The target is a transcriptional regulator from Actinomycetes.

Target sequence: MEPDQPSYISYEEFGRRFLEYAVSEQRIAEAFGELTGAAFDFGPIGVGPGRLAKVTAQVELGRPRILRYVDAFISFELTIPLHVDLVVDLAVDRSRFRVDGTVHLHLTARTADPLRVIIDIAEPRPADVRVNVASATKRGQLLRVLASVDHEIRRFVARYIAEEIRKPEIAAVRNIDVATRLDAAWKL

Starting nanobody, numbered sequentially along the chain: EVQLLESGGGLVQPGGSLRLSCAASGFTFSSPDMSWVRQAPGKGPEWVSGIRGSTGELYYADSVKGRFTISRDNSKNTLYLQMNSLRAEDTAVYYCAREPIDHKVGLVDYRGQGTLVTVSS

Structure prediction before any mutation:
Amino acid sequence: MEPDQPSYISYEEFGRRFLEYAVSEQRIAEAFGELTGAAFDFGPIGVGPGRLAKVTAQVELGRPRILRYVDAFISFELTIPLHVDLVVDLAVDRSRFRVDGTVHLHLTARTADPLRVIIDIAEPRPADVRVNVASATKRGQLLRVLASVDHEIRRFVARYIAEEIRKPEIAAVRNIDVATRLDAAWKL
Amino acid sequence: EVQLLESGGGLVQPGGSLRLSCAASGFTFSSPDMSWVRQAPGKGPEWVSGIRGSTGELYYADSVKGRFTISRDNSKNTLYLQMNSLRAEDTAVYYCAREPIDHKVGLVDYRGQGTLVTVSS
């Protein structure tokens, strides 16, 4: 075994690398992976002229995708596939549509005294839900009905995701007490 | 040991086309999901398109559907992205990426230098 000279780095560089190691996409993935397959119902709501059209939807979340990047902060772009199964009831006509979309979340790792890592999860807004329900049909009357409900579905999904990120499974990754974990791991 | 080498970028006018290539080595190419990620100057990365390793099923971000086509050649360990009807907002550095197949979440691993696509009149 040949002795190797260590490649020394500064305390600042060590700290940066430590954070990059400690705040990995894998830890975020473990917390958010439980959303896969979650399903929930929307409606019924009345829409269109005289609120005579009734819309219901079943929404299902797919497997999240995580893109990690580092600039001023360690950040993550989390994309959650969204599957929407819609029923539009026009009293004498009933139509069913399936529409796909995505939910986009931005996460930023921040550091705080005393030796804490805070994962700041921006609450999703309706604009972070990218779905085009109107694109499910070319039929003009149905198109106008679906277009009138687009914003309501995006708002509903954003609220659902906001509630999910407050639950203990995801909340547990948001505040990491590094000092306590080092005490438990190191005997130095 | 895992290497992903992107090529095929360049300057193109709006409405033009480019074909990107990614030469891969250091892993069994057909096993993981493979994808393209792009990053415009001053913005966070955006997933563009993917191909599922197990089924060959193709996926696209809404922003590129109908304009971009992902493909692969397992005999050459090469991933492709055919980009048609290019727009100014497609200007970005494009990265080849892989995603491990055994995770509940798609961990997008992109590590190459990328290839710059500039769409400008």

All structures and binding outcomes here are computed predictions, and none has been tested by experiment.

## Variant 1: L107N

L107N replaces a leucine in the binder's CDR3 loop that lies against target E25, Q26 and I66. The modelled interaction gets much weaker, and the starting design remains the parent. No reliable binding pose emerges, probably because a polar amide is a poor partner for I66 and the aliphatic parts of E25 and Q26.

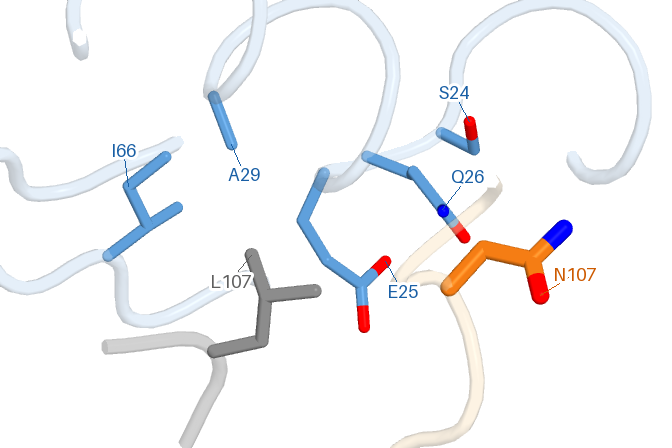
L107N overlaid on the parent's pose, with the old side chain gray, the new one orange and target residues, including E25, Q26 and I66, blue. Here and below, any dashes link polar atoms that lie close in one sampled model; the text follows the consensus of the predictions, so the two can differ.

## Variant 2: H103D and V105S

Binder H103 and V105 each form a backbone hydrogen bond with target R63, and the valine also touches A29, P64 and I66. With H103D and V105S, the nanobody is far less likely to bind, by the model. Its placement becomes uncertain. Loss of the valine's nonpolar contacts is a plausible cause, though neither mutation is tested alone.

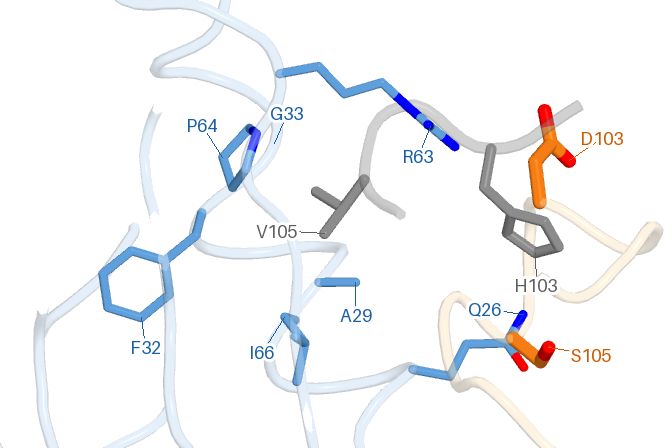
H103D and V105S on the parent's pose, with target A29, R63, P64 and I66.

## Variant 3: G106Y and L107A

G106Y enlarges a glycine whose backbone pairs with target P64 and I66, while L107A shortens the leucine beside E25, Q26 and I66. A much weaker modelled interaction results. There is no dependable pose to inspect, and either lost leucine packing or crowding by the tyrosine could be responsible.

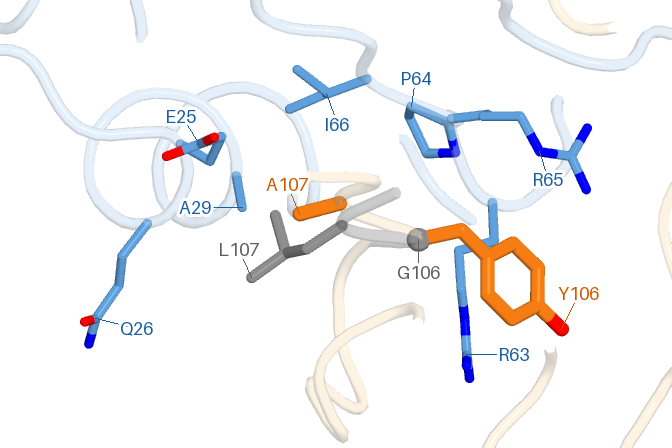
G106Y and L107A with target E25, Q26, P64, R65 and I66.

## Variant 4: L107I

L107I exchanges the leucine contacting target E25, Q26 and I66 for its β-branched isomer. By the model, this variant is more likely to bind, and it becomes the parent. Isoleucine keeps those contacts and also reaches target A29, suggesting a closer nonpolar fit between the target's helix and strand.

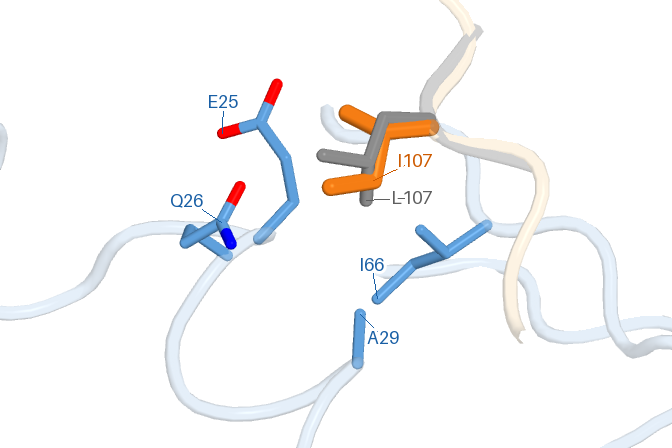
L107I with target E25, Q26, A29 and I66.

## Variant 5: V105E and G106S

V105E puts a charge where valine meets target A29, P64 and I66, and G106S alters the glycine paired with P64 and I66. The modelled interaction weakens sharply, and no convincing complex forms. Burying a carboxylate against nonpolar residues is probably costly, although the serine may contribute.

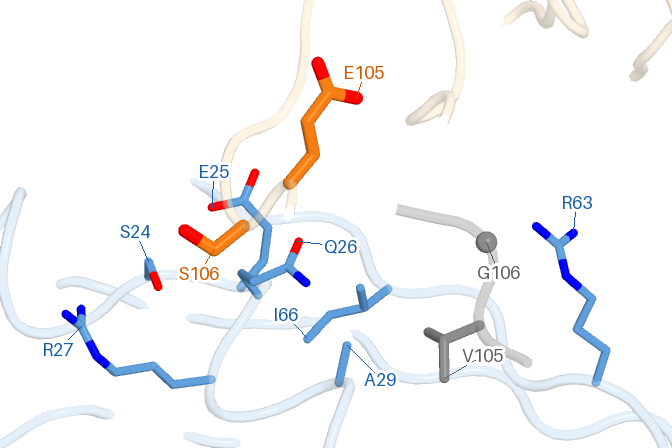
V105E and G106S on the parent's pose, with target Q26, A29, R63 and I66.

## Variant 6: D102S

D102S removes a charge from a CDR3 position with no persistent target contact. The modelled interaction is essentially unchanged, so variant 4 stays the parent. Serine makes no lasting contact either, consistent with a side chain that contributes little to the interface.

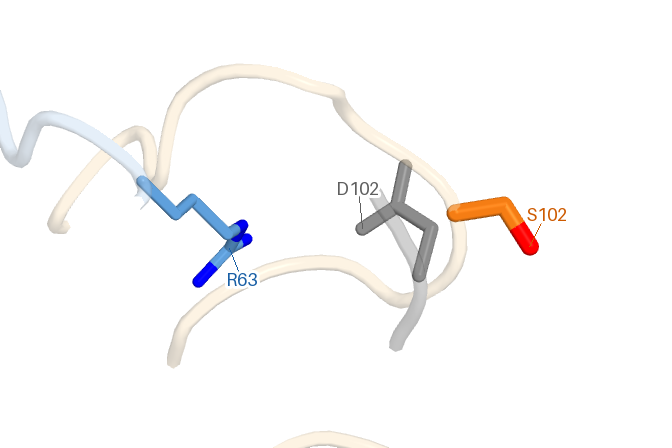
D102S with target R63.

## Variant 7: G106I and I107L

G106I adds a branched side chain to the glycine paired with target P64 and I66. I107L restores leucine where isoleucine touches E25, Q26, A29 and I66. The modelled interaction gets stronger, and both mutations are carried forward.

Binder I106 keeps the backbone pairing and now rests against target R63 and R65, while L107 contacts E25, A29 and I66. A salt bridge from binder K104 to target E34 is lost, as is the hydrogen bond from binder V105 to R63. This variant differs from the start only by G106I, so that mutation accounts for its advantage over the start. Isoleucine probably favors the strand conformation and covers the arginines' aliphatic stems.

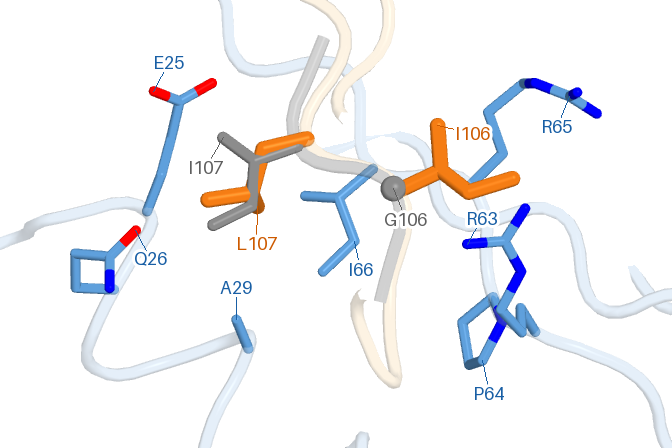
G106I and I107L with target E25, A29, R63, R65 and I66.

## Variant 8: V108Y

V108Y places an aromatic ring where valine contacts target R65 and L67 and pairs with the I66 backbone. Binding becomes far less likely, by the model. Tyrosine still touches R65 and L67, but the backbone pairing disappears. So do the binder's E99 salt bridge to R65, H103 hydrogen bond to R63 and Y110 contact with L67, although D102 gains a backbone hydrogen bond to R63. The ring appears too bulky to let the strands stay together.

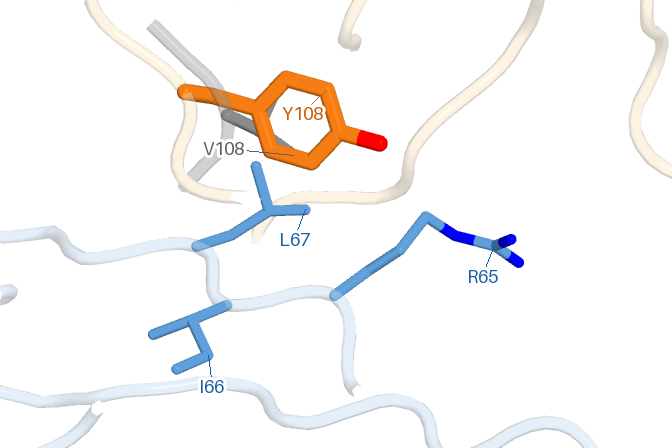
V108Y with target R65, I66 and L67.

## Variant 9: E99G

E99G deletes the binder side chain that forms a salt bridge with target R65. The modelled interaction is much weaker than the parent's, and the nanobody cannot be placed with confidence. The charge pair probably anchors CDR3, and glycine may also loosen the loop.

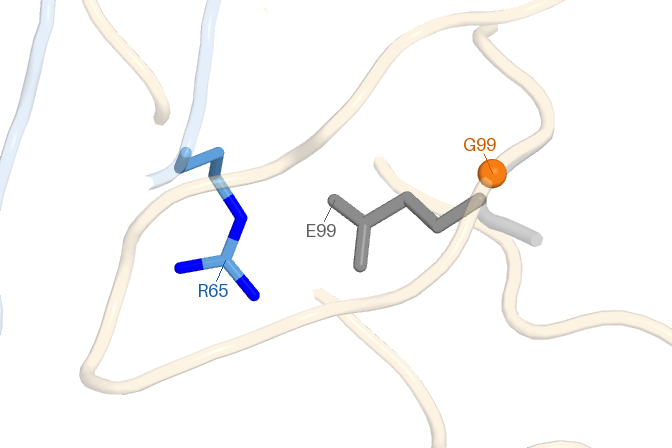
E99G on the parent's pose, with target R65.

## Variant 10: V108T and Y110W

V108T adds polarity at the valine that touches target R65 and L67 and pairs with I66. Y110W enlarges the tyrosine that lies on target L67 and hydrogen bonds to the R68 backbone. Together they make binding much less likely, by the model, leaving no well-defined pose. Poorer nonpolar packing at 108, loss of the tyrosine hydroxyl, or both could explain this.

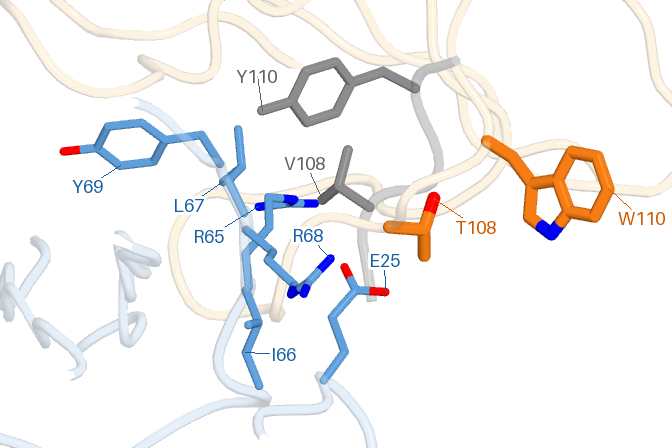
V108T and Y110W on the parent's pose, with target R65, I66, L67 and R68.

## Variant 11: Y110I

Y110I changes only the tyrosine contacting target L67 and the R68 backbone. The modelled interaction weakens greatly. Isoleucine still touches L67 but cannot supply the hydrogen bond, which suggests that nonpolar contact alone is insufficient here. Elsewhere, binder K104 regains its salt bridge to target E34, and binder H103 loses its hydrogen bond to R63.

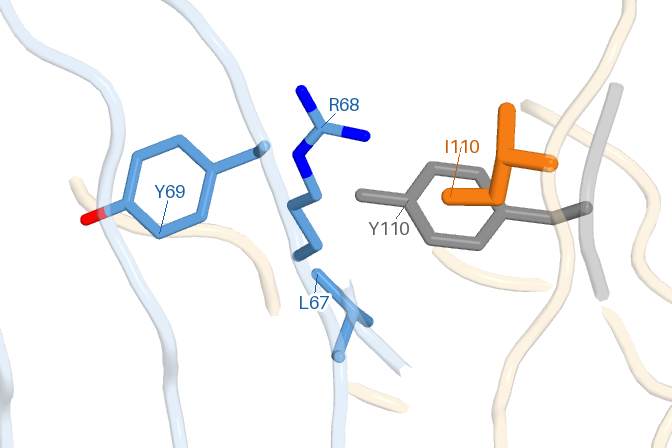
Y110I with target L67, R68 and Y69.

## Variant 12: K104E and V105L

K104E reverses the charge of a residue with a backbone hydrogen bond to target T36, and V105L lengthens the valine against A29, P64 and I66. The model rates this variant far less likely to bind and finds no trustworthy pose. Glutamate may be repelled by target E30 and E34, or leucine may overfill the valine's site.

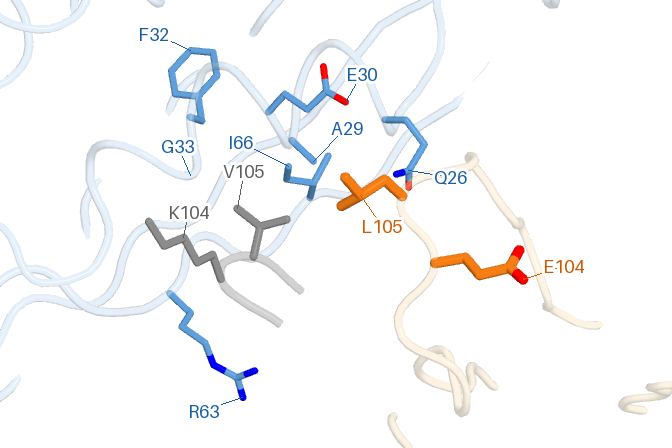
K104E and V105L on the parent's pose, with target A29, E30, G33 and I66.

## Variant 13: H103W and K104W

H103W and K104W introduce large rings at residues that form backbone hydrogen bonds with target R63 and T36, respectively. The result is a far weaker modelled interaction. With the pose unresolved, contacts offer no explanation, though adjacent tryptophans may be hard for this loop to accommodate.

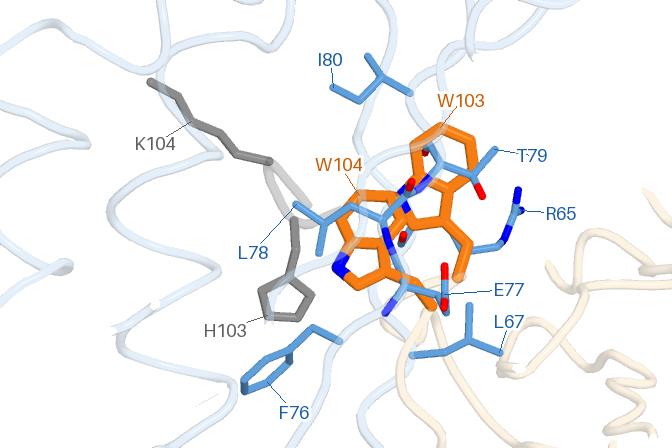
H103W and K104W on the parent's pose, with target R65, L67, F76 and E77.

## Variant 14: H103Y and V105L

H103Y replaces the histidine hydrogen bonded to target R63, and V105L extends the side chain touching A29, P64 and I66. By the model, the pair is much less likely to bind, and its placement is unreliable. Sharing V105L with variant 12 casts suspicion on the leucine, but neither variant isolates it.

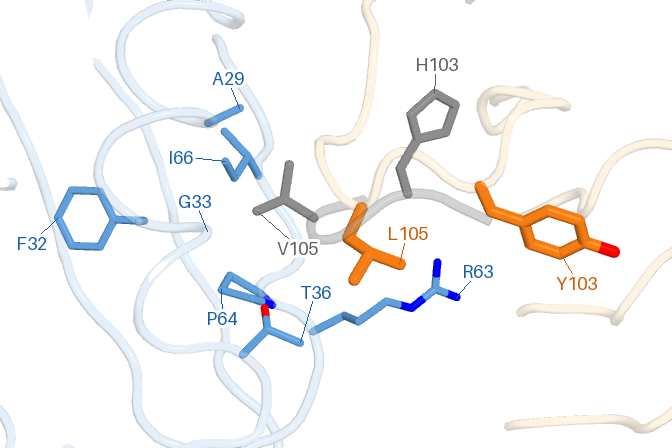
H103Y and V105L on the parent's pose, with target A29, R63, P64 and I66.

## Variant 15: V105A

V105A trims the valine that sits against target A29, P64 and I66. This alone makes the modelled interaction much weaker, with no secure pose. Because alanine is also nonpolar, the site probably needs the valine's volume and shape as well as its hydrophobicity.

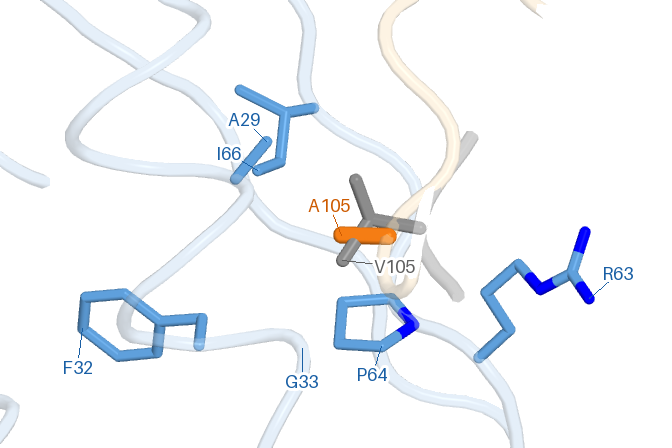
V105A with target A29, F32, P64 and I66.

## Variant 16: H103F and V105G

H103F substitutes the histidine bonded to target R63, while V105G removes the side chain contacting A29, P64 and I66. Binding is far less likely, by the model, and no clear arrangement of the chains emerges. Given V105A, losing the valine may be sufficient cause, leaving the effect of phenylalanine unknown.

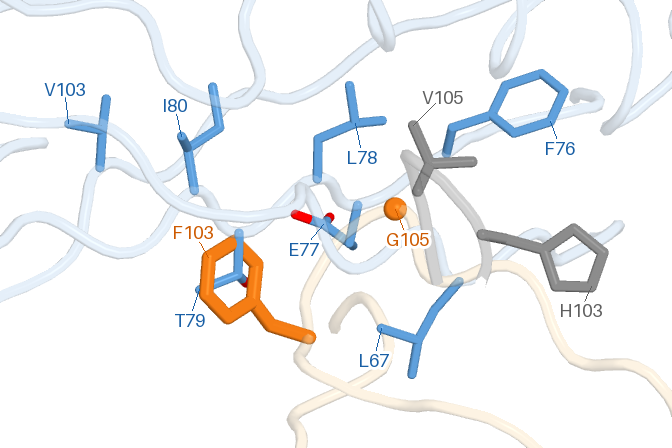
H103F and V105G on the parent's pose, with target L67, F76, E77 and L78.

## Variant 17: E57K and P100I

E57K reverses a CDR2 charge with no persistent target contact, and P100I replaces a CDR3 proline that only grazes target R63. The modelled interaction strengthens, and both mutations are kept.

Neither new residue contacts the target steadily. Binder I101, H103 and K104 gain contacts with target R63, E30 and T36, respectively. Meanwhile, the binder loses the H103 hydrogen bond to R63 and the packing of L107 against A29 and Y110 against L67. Replacing proline may let CDR3 settle differently, but an electrostatic contribution from E57K cannot be excluded.

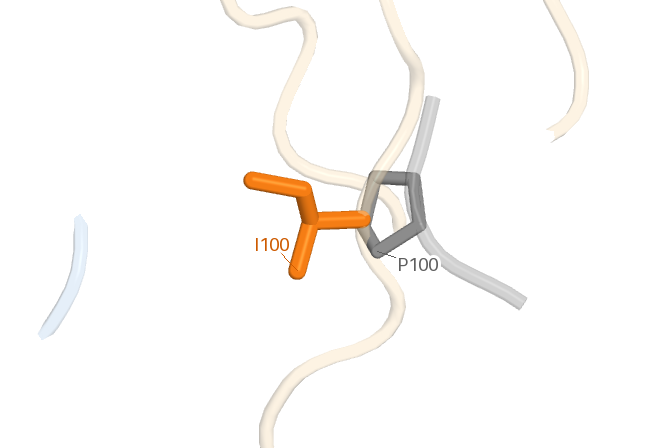
P100I, with no target residue close enough to be drawn.

## The final design and the target's preferences

Variant 17 ranks highest overall. It carries E57K, P100I and G106I and is far more likely to bind than the start, by the model, with a confidently predicted interface.

Final sequence: EVQLLESGGGLVQPGGSLRLSCAASGFTFSSPDMSWVRQAPGKGPEWVSGIRGSTGKLYYADSVKGRFTISRDNSKNTLYLQMNSLRAEDTAVYYCAREIIDHKVILVDYRGQGTLVTVSS

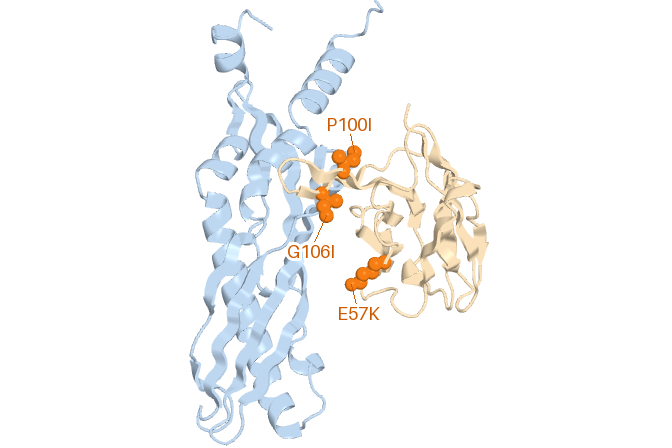
The final complex, with the target pale blue, the binder pale orange and the E57K, P100I and G106I side chains as orange spheres.

The predictions favor a CDR3 that runs alongside the target's strand, with the backbone of binder 106 and 108 bonded to target P64 and I66. This stretch suits medium-sized nonpolar side chains: valine at 105 and 108, isoleucine at 106, and leucine or isoleucine at 107. Isoleucine is preferred at 107 beside G106 but is untested beside I106.

Around this core, the predictions favor glutamate at 99 to pair with target R65 and tyrosine at 110 to reach the R68 backbone. Binder H103 and K104 lie along the target's helix and adjoining loop, though neither is mutated alone. Framework V37, P45 and W47, never varied, together cover target R65, L67, Y69 and E77.

The changes to avoid, by the model, are shrinking V105, placing a polar residue such as asparagine at 107, putting a bulky ring at 108, and removing the polar groups of E99 or Y110. Larger or polar residues at 105 also fare poorly, although they appear only alongside other mutations.